# Designing a minibinder for an HPt domain-containing protein

The target is an HPt domain-containing protein from Steroidobacteraceae.

Target sequence: MYPILTRDCHHLHMSHSADAPSDSPAVLDPCMFQDLLESLVAPVAVAAIYQKFLDNAATFIRELASQDDAARVETMHTLKGSAAMLGANRLSALAAKLQSQLHGSIVQVDQAARELEVELAKFREAAAERLLSAGVTLGP

Starting binder sequence: SSSSSSRRKKRKILRIFLKVIEEMEENADDNEDAEERREAILEEAWEEIREVVEDDDELADRAKNFFKMFFT

Predicted structure:
């Protein structure tokens, strides 16, 4: 069953090859999510990891305004790597882009935080939807 | 394939991470003995993670950033 579901993870909403969806990263990597469900014993354990990531990432984003440029680079690097671990590939790519912009010039930090908040919210919604399908509710 | 192997390694790392969360919560008291135990928990976890990542420096960096997100 799960090998068939792995294919379903790739196709149900992103099967539009003509729009080049294979080149666009998903908000949440569905194969990574399914692998976590199978690996972590119970959906509540998956939800706990996702919840803690979401809460801490939101804190890191809020702290950007009070950081100097070196700390902002480290924050972006931490967001990039940690998001990649959970299959938040769009959020990871955005963090990498913003990190590169900080290296090259002064970036509007408020705009960067808003972009990150939008992508984090999209990831939260995608994760909440899949966890709910598995019988678990994410906290606020 | 390499993407399948990478996902298996990520799963192992996240399983180690979940164990660390549980152990850290069991040792959350604000005293020197609990702090020493938390440090030992993290050191042991990193030894396990190094065995999982082997020579994959990119995965090792991502795992380090993941732990940094939660434990700093």
């Amino acid at each position: 069953m799960y090998p068939i579901l792995t294919r379903d993870c790739h196709h149900l909403h992103m099967s539009h090859s003509a729009d080049a969806p294979s080149d666009s990263p998903a908000v949440l990597d569905p194969c990574m999510f399914q692998d976590l469900l199978e690996s972590l014993v119970a959906p509540v354990a998956v939800a706990a990891i996702y919840q803690k990531f979401l809460d801490n990432a939101a804190t890191f984003i809020r702290e950007l305004a009070s950081q100097d440029d070196a700390a902002r680079v480290e924050t972006m690097h931490t967001l990039k790597g940690s998001a990649a671990m959970l299959g938040a590939n769009r959020l990871s790519a955005l963090a990498a882009k913003l990190q590169s912009q900080l290296h090259g010039s002064i970036v509007q930090v408020d705009q960067a935080a808003r972009e990150l908040e939008v992508e984090l919210a999209k990831f939260r919604e995608a994760a909440a939807e899949r966890l709910l399908s598995a019988g678990v509710t994410l906290g606020p | 394939s390499s993407s399948s192997s990478s996902r298996r390694k990520k799963r192992k790392i996240l399983r180690i991470f979940l164990k660390v969360i549980e152990e850290m919560e069991e040792n959350a008291d604000d005293n020197e003995d609990a702090e020493e135990r938390r440090e030992a928990i993290l050191e042991e976890a990193w030894e396990e993670i190094r065995e999982v990542v082997e020579d994959d420096d990119e995965l090792a960096d991502r795992a380090k950033n993941f732990f940094k997100m939660f434990f700093t």

All structures and binding outcomes here are computed rather than measured.

## Helix 3 and the start of helix 1

Problem: M69, in the binder's helix 3, nestles among target F53, N56, A57, F60, T78, L79 and S82. Is predicted complex formation favoured or disfavoured by M69Y?

Solution: Strongly disfavoured. Tyrosine loses target A57, T78 and L79, probably because its rigid ring cannot follow methionine into the pocket. The starting design remains the reference, the best design so far and the basis of the next mutant.

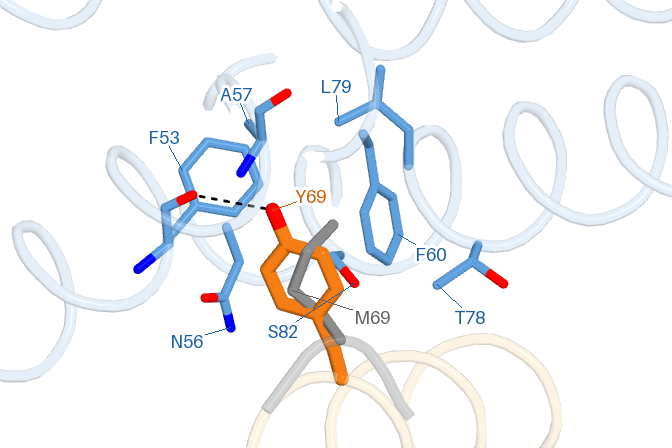
M69Y, with the old side chain gray, the new one orange and target residues, including F53, F60 and L79, blue. Only one of the repeated predictions is pictured each time, with dashes for its possible hydrogen bonds; a bond that most other predictions lack is treated as absent in the text.

Problem: Binder R7, in helix 1, touches target C31 and forms a salt bridge with D35. Is R7A a predicted gain-of-affinity replacement?

Solution: No, computed affinity is about the same, and R7 stays. Alanine only grazes target D35, suggesting that this salt bridge is dispensable.

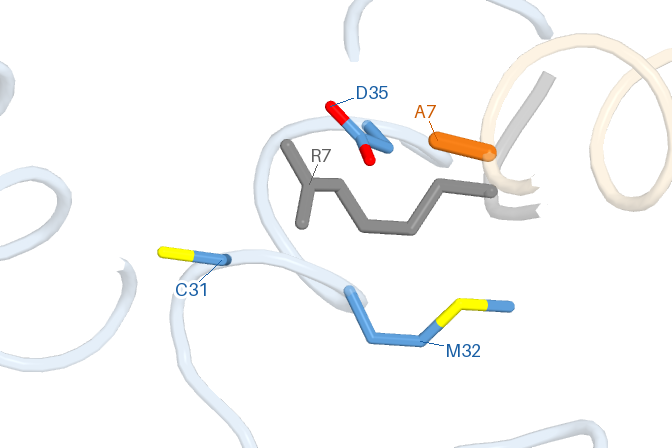
R7A beside target C31, M32 and D35.

Problem: In helix 3, binder L59 grazes target M85, D61 hydrogen-bonds to target H77, and F70 touches target K52. Do L59H, D61Y and F70W together raise, lower or preserve predicted binding?

Solution: They lower it and are dropped. H59 has no stable contact, Y61 meets target H77 and G81, and W70 meets target I49 and K52. Binder R11 loses its salt bridge to target D35. No single replacement can be blamed.

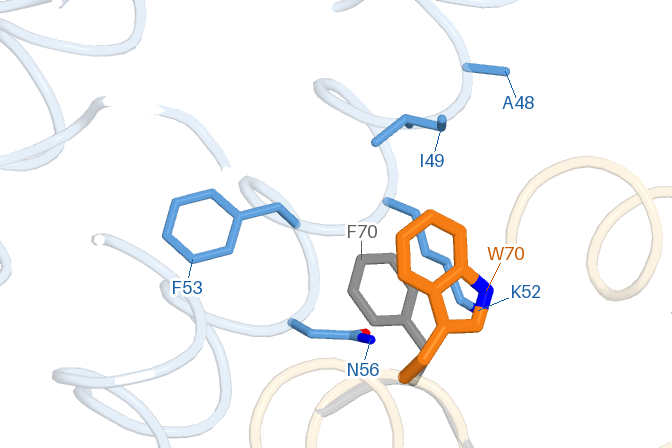
F70W near target I49, K52 and F53.

Problem: Binder L18, in helix 1, touches target I49, while M69 fills its pocket. Do L18M and M69Y compromise modelled recognition?

Solution: Yes, severely, and neither is kept. M18 adds target L40, A45 and A48, but Y69 again misses target A57 and L79. Given its effect alone, tyrosine could explain the loss.

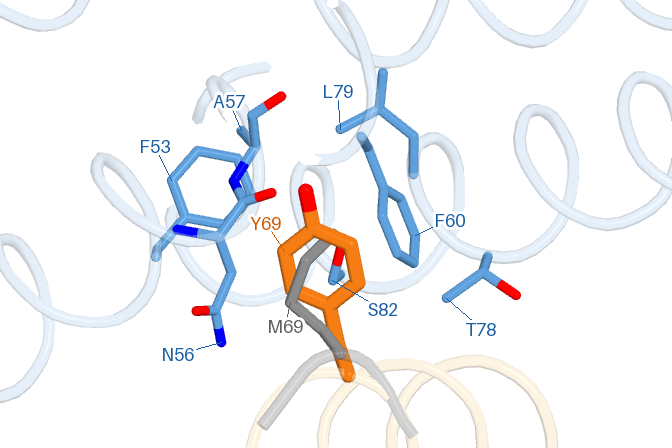
M69Y among target F53, A57, F60 and L79.

Problem: Binder M69 reaches target F53 and L79 within that pocket. Is predicted complex formation favoured or disfavoured by M69T?

Solution: Disfavoured, so methionine stays. Threonine keeps target N56 and F60 and hydrogen-bonds to S82, but loses the rest of the pocket. A polar bond apparently cannot replace methionine's nonpolar reach.

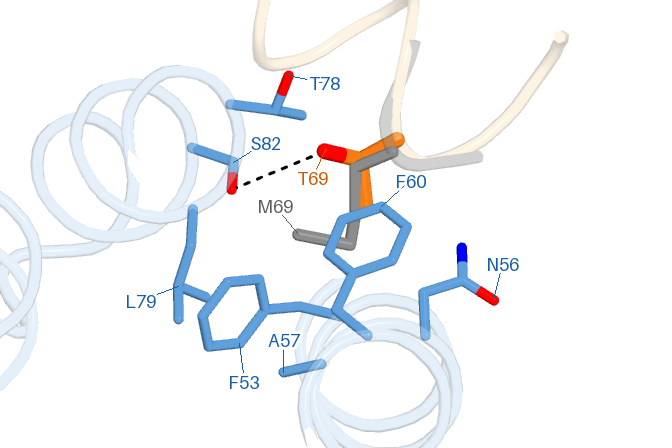
M69T among target N56, F60, L79 and S82.

Problem: Binder F17, in helix 1, has no lasting target contact, while K68, in helix 3, forms a salt bridge with target E74. Do F17P and K68R bring a predicted gain in affinity?

Solution: No, computed affinity falls sharply, and the reference stands. R68 loses the bridge and only brushes target T78. Proline may also distort helix 1, but the effects cannot be separated.

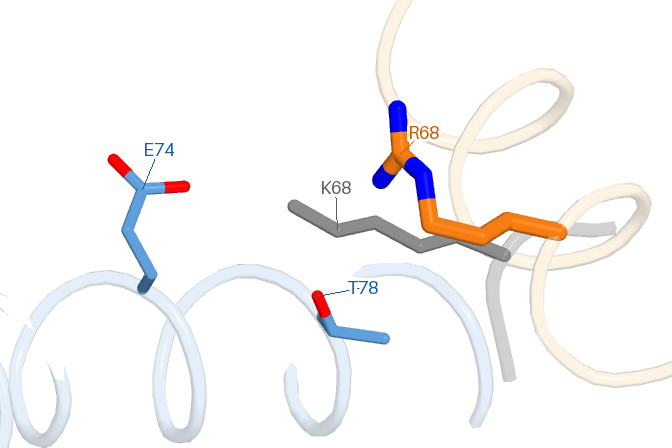
K68R beside target E74 and T78.

## Around target K52 and H77

Problem: Binder F70 rests against target K52. Does F70L raise, lower or preserve predicted binding?

Solution: It raises it, and this mutant becomes the reference. Leucine keeps target K52, adds F53 and makes a backbone hydrogen bond to N56. Binder I21 and F66 gain target I49, though some helix 1 contacts lapse. The smaller side chain probably lets helix 3 settle better.

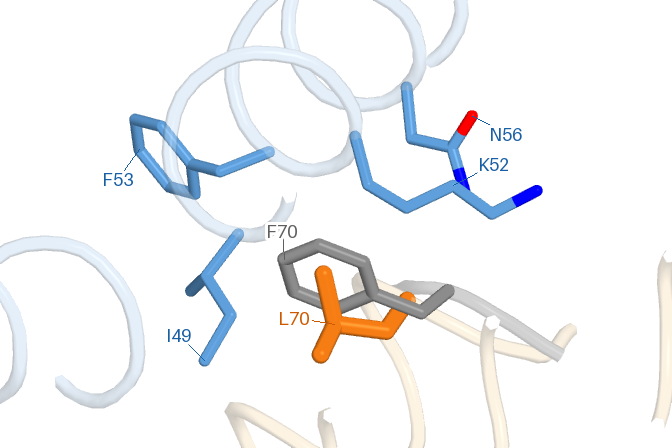
F70L beside target K52, F53 and N56.

Problem: Binder D61 hydrogen-bonds to target H77. Does D61E compromise modelled recognition?

Solution: No, it is essentially unaffected, and D61 stays. Glutamate keeps the bond and also leans on target H77, so either acid seems to serve.

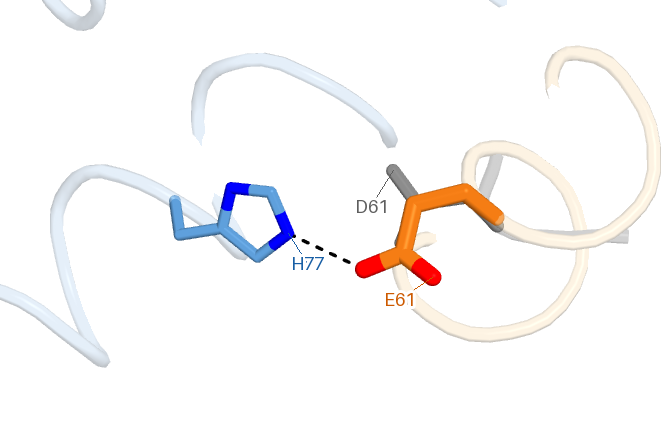
D61E beside target H77.

Problem: Binder L70 lies against target K52 and F53. Is predicted complex formation favoured or disfavoured by L70K?

Solution: Disfavoured, so leucine stays. Lysine retains the backbone bond to target N56 but loses both packing contacts. Its positive charge probably sits poorly beside target K52.

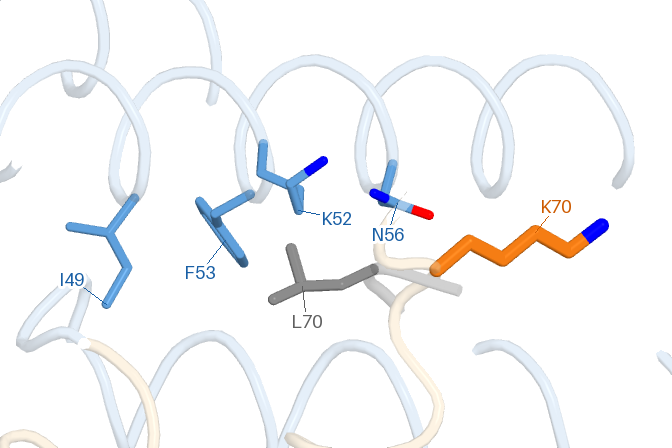
L70K near target K52, F53 and N56.

Problem: Besides that packing, binder L70 bonds through its backbone to target N56. Is L70Y a predicted gain-of-affinity replacement?

Solution: No, it reduces computed affinity and is dropped. Tyrosine touches target K52 and F53 and hydrogen-bonds to the backbone of I49 and F53, but the N56 bond disappears. Binder I21 and F66 lose target I49, suggesting that the ring shifts the fit.

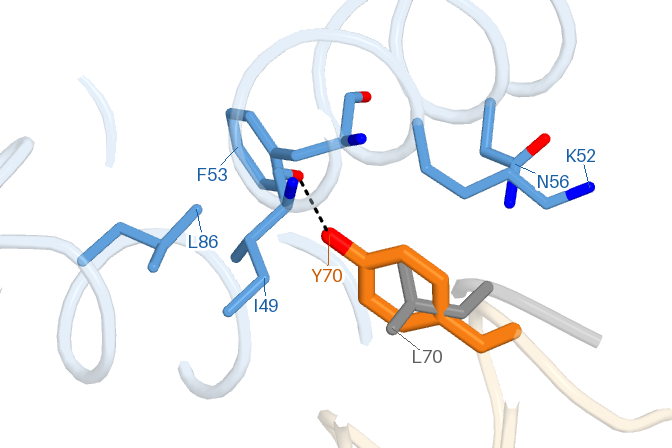
L70Y among target I49, K52, F53 and N56.

Problem: Binder N65, in helix 3, touches target H77, T78 and G81 and hydrogen-bonds to the H77 backbone. Does N65S raise, lower or preserve predicted binding?

Solution: It raises it, and S65 joins L70 in the reference. Serine keeps only target T78 and G81, so contacts alone do not explain the gain. A small residue may fit more easily against this target helix.

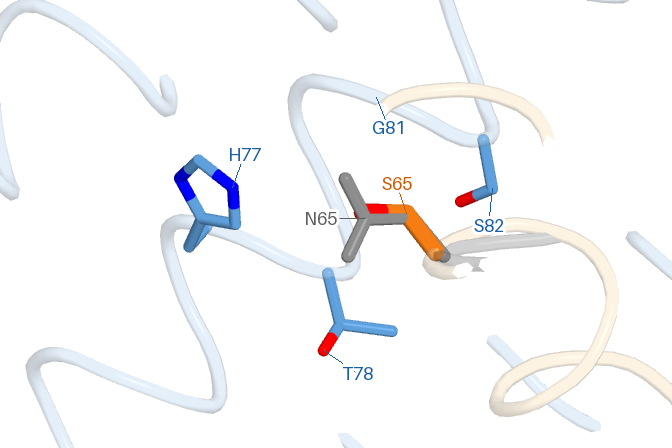
N65S facing target H77, T78, G81 and S82.

Problem: In helix 3, binder A63 grazes target M85, and L70 meets target K52 and F53. Do A63P and L70F compromise modelled recognition?

Solution: Yes, severely, and both are discarded. P63 still grazes target M85, and F70 even adds target I49, so the contacts explain little. Phenylalanine has already fared worse than leucine, and proline probably strains the helix.

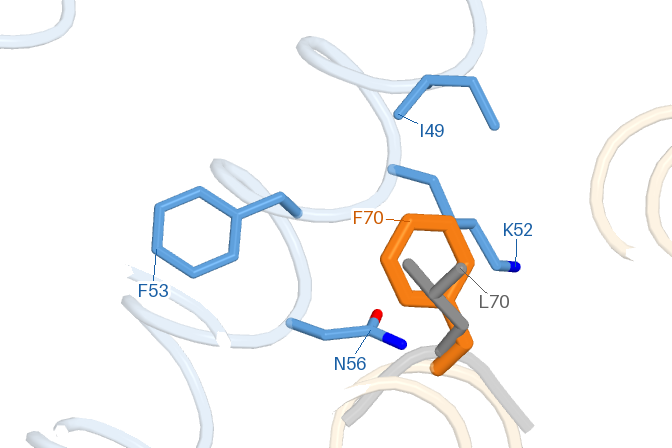
L70F beside target I49, K52, F53 and N56.

## The binding face of helices 1 and 3

Problem: Binder K10, in helix 1, touches target M32 and M85. Is predicted complex formation favoured or disfavoured by K10V?

Solution: Neither; it is about the same, and K10 stays. Valine keeps only target M32, suggesting that reaching M85 from here matters little.

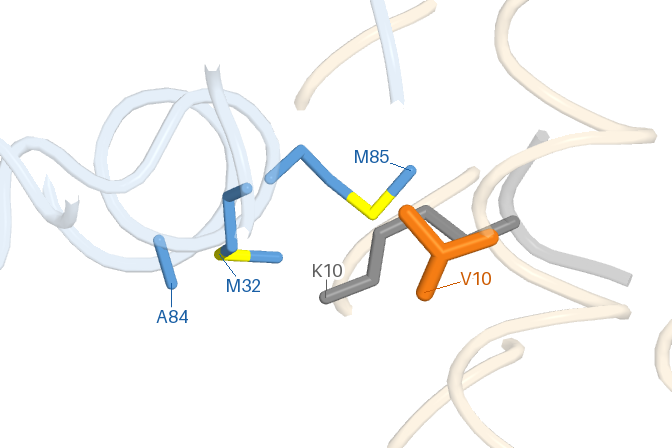
K10V near target M32, A84 and M85.

Problem: In helix 1, binder R11 touches target S39, and I13 touches target M85. Do R11L and I13V bring a predicted gain in affinity?

Solution: Yes, computed affinity improves, and both enter the reference. L11 lies against target M32, D35, L36 and S39, while V13 keeps target M85. Broader nonpolar packing by leucine is a plausible cause, though neither replacement is tested alone.

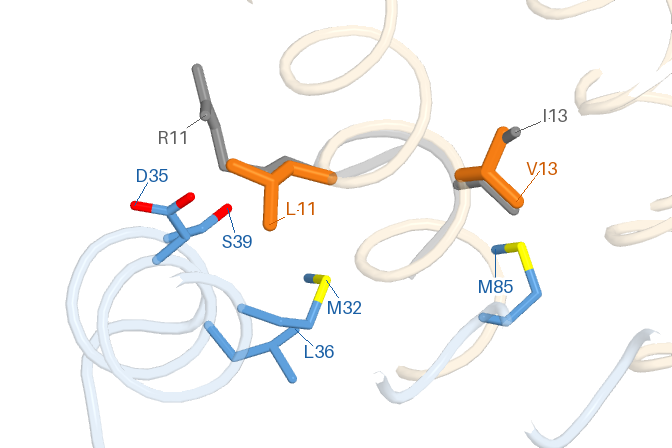
R11L and I13V facing target M32, D35, L36, S39 and M85.

Problem: Binder L70 still contacts target K52, F53 and N56. Does L70W raise, lower or preserve predicted binding?

Solution: It lowers it greatly, so leucine stays. Tryptophan retains only target K52, probably because its double ring is too bulky to sit closely.

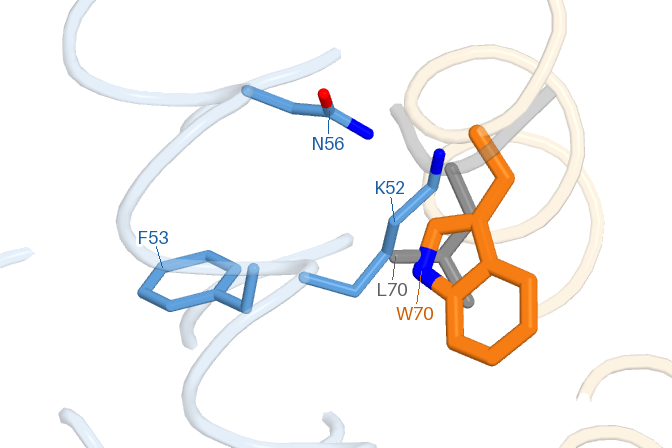
L70W beside target K52, F53 and N56.

Problem: Binder R15 hydrogen-bonds to target S39 and touches L40, and binder L18 meets target L40 and A45. In helix 3, binder F66 contacts target I49, F53, S82, M85 and L86. Do R15I, L18P and F66M compromise modelled recognition?

Solution: No, it improves, and all three are kept. I15 holds target L40, P18 adds target I49, and M66 retains target S82, M85 and L86. Binder R7 gains a salt bridge to target D29, while binder K68 loses its bridge to target E74. The helices may settle differently, but no single replacement can be credited.

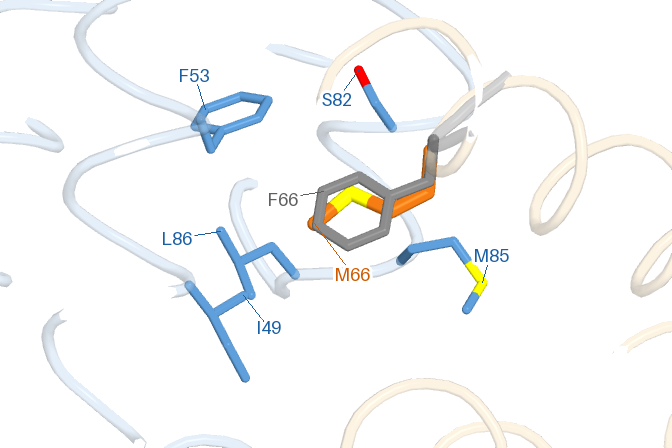
F66M among target I49, F53, S82, M85 and L86.

## The whole interface

This last mutant is the best overall, with far better predicted binding than the start. It carries R11L, I13V, R15I, L18P, N65S, F66M and F70L.

Final binder sequence: SSSSSSRRKKLKVLIIFPKVIEEMEENADDNEDAEERREAILEEAWEEIREVVEDDDELADRAKSMFKMLFT

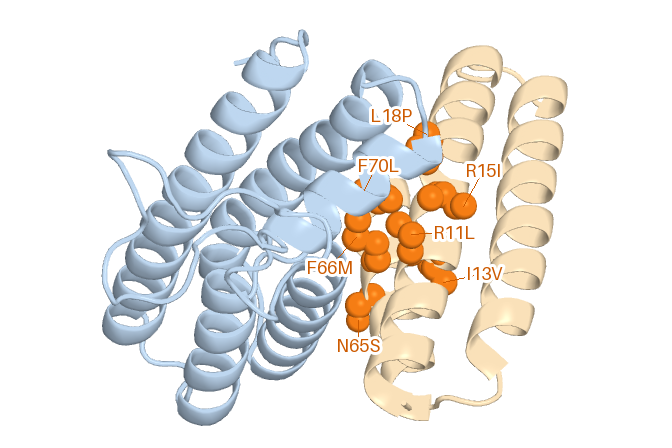
The final complex, with the target pale blue, the binder pale orange and side chains that differ from the start as orange spheres.

On binder helix 3, the predictions favour long, flexible methionine at 69, in the pocket lined by target F53, F60 and L79. They favour medium-sized, nonpolar leucine at 70, against target K52 and F53, and small serine at 65, against target T78 and G81. Binder R62 and M66 cover the surface around target M85, and either acid serves at 61.

On helix 1, they favour a nonpolar face, with binder L11, V13, L14, I15 and P18 spanning target M32, L36, L40, I49 and M85, although the evidence comes from combined replacements. The charges at binder 7 and 10 each appear optional.

The predictions argue against tyrosine or threonine at 69 and against aromatic rings or lysine at 70, even when new hydrogen bonds form. Proline calls for caution: it accompanies a predicted gain at 18 but large losses at 17 and 63, always alongside other replacements.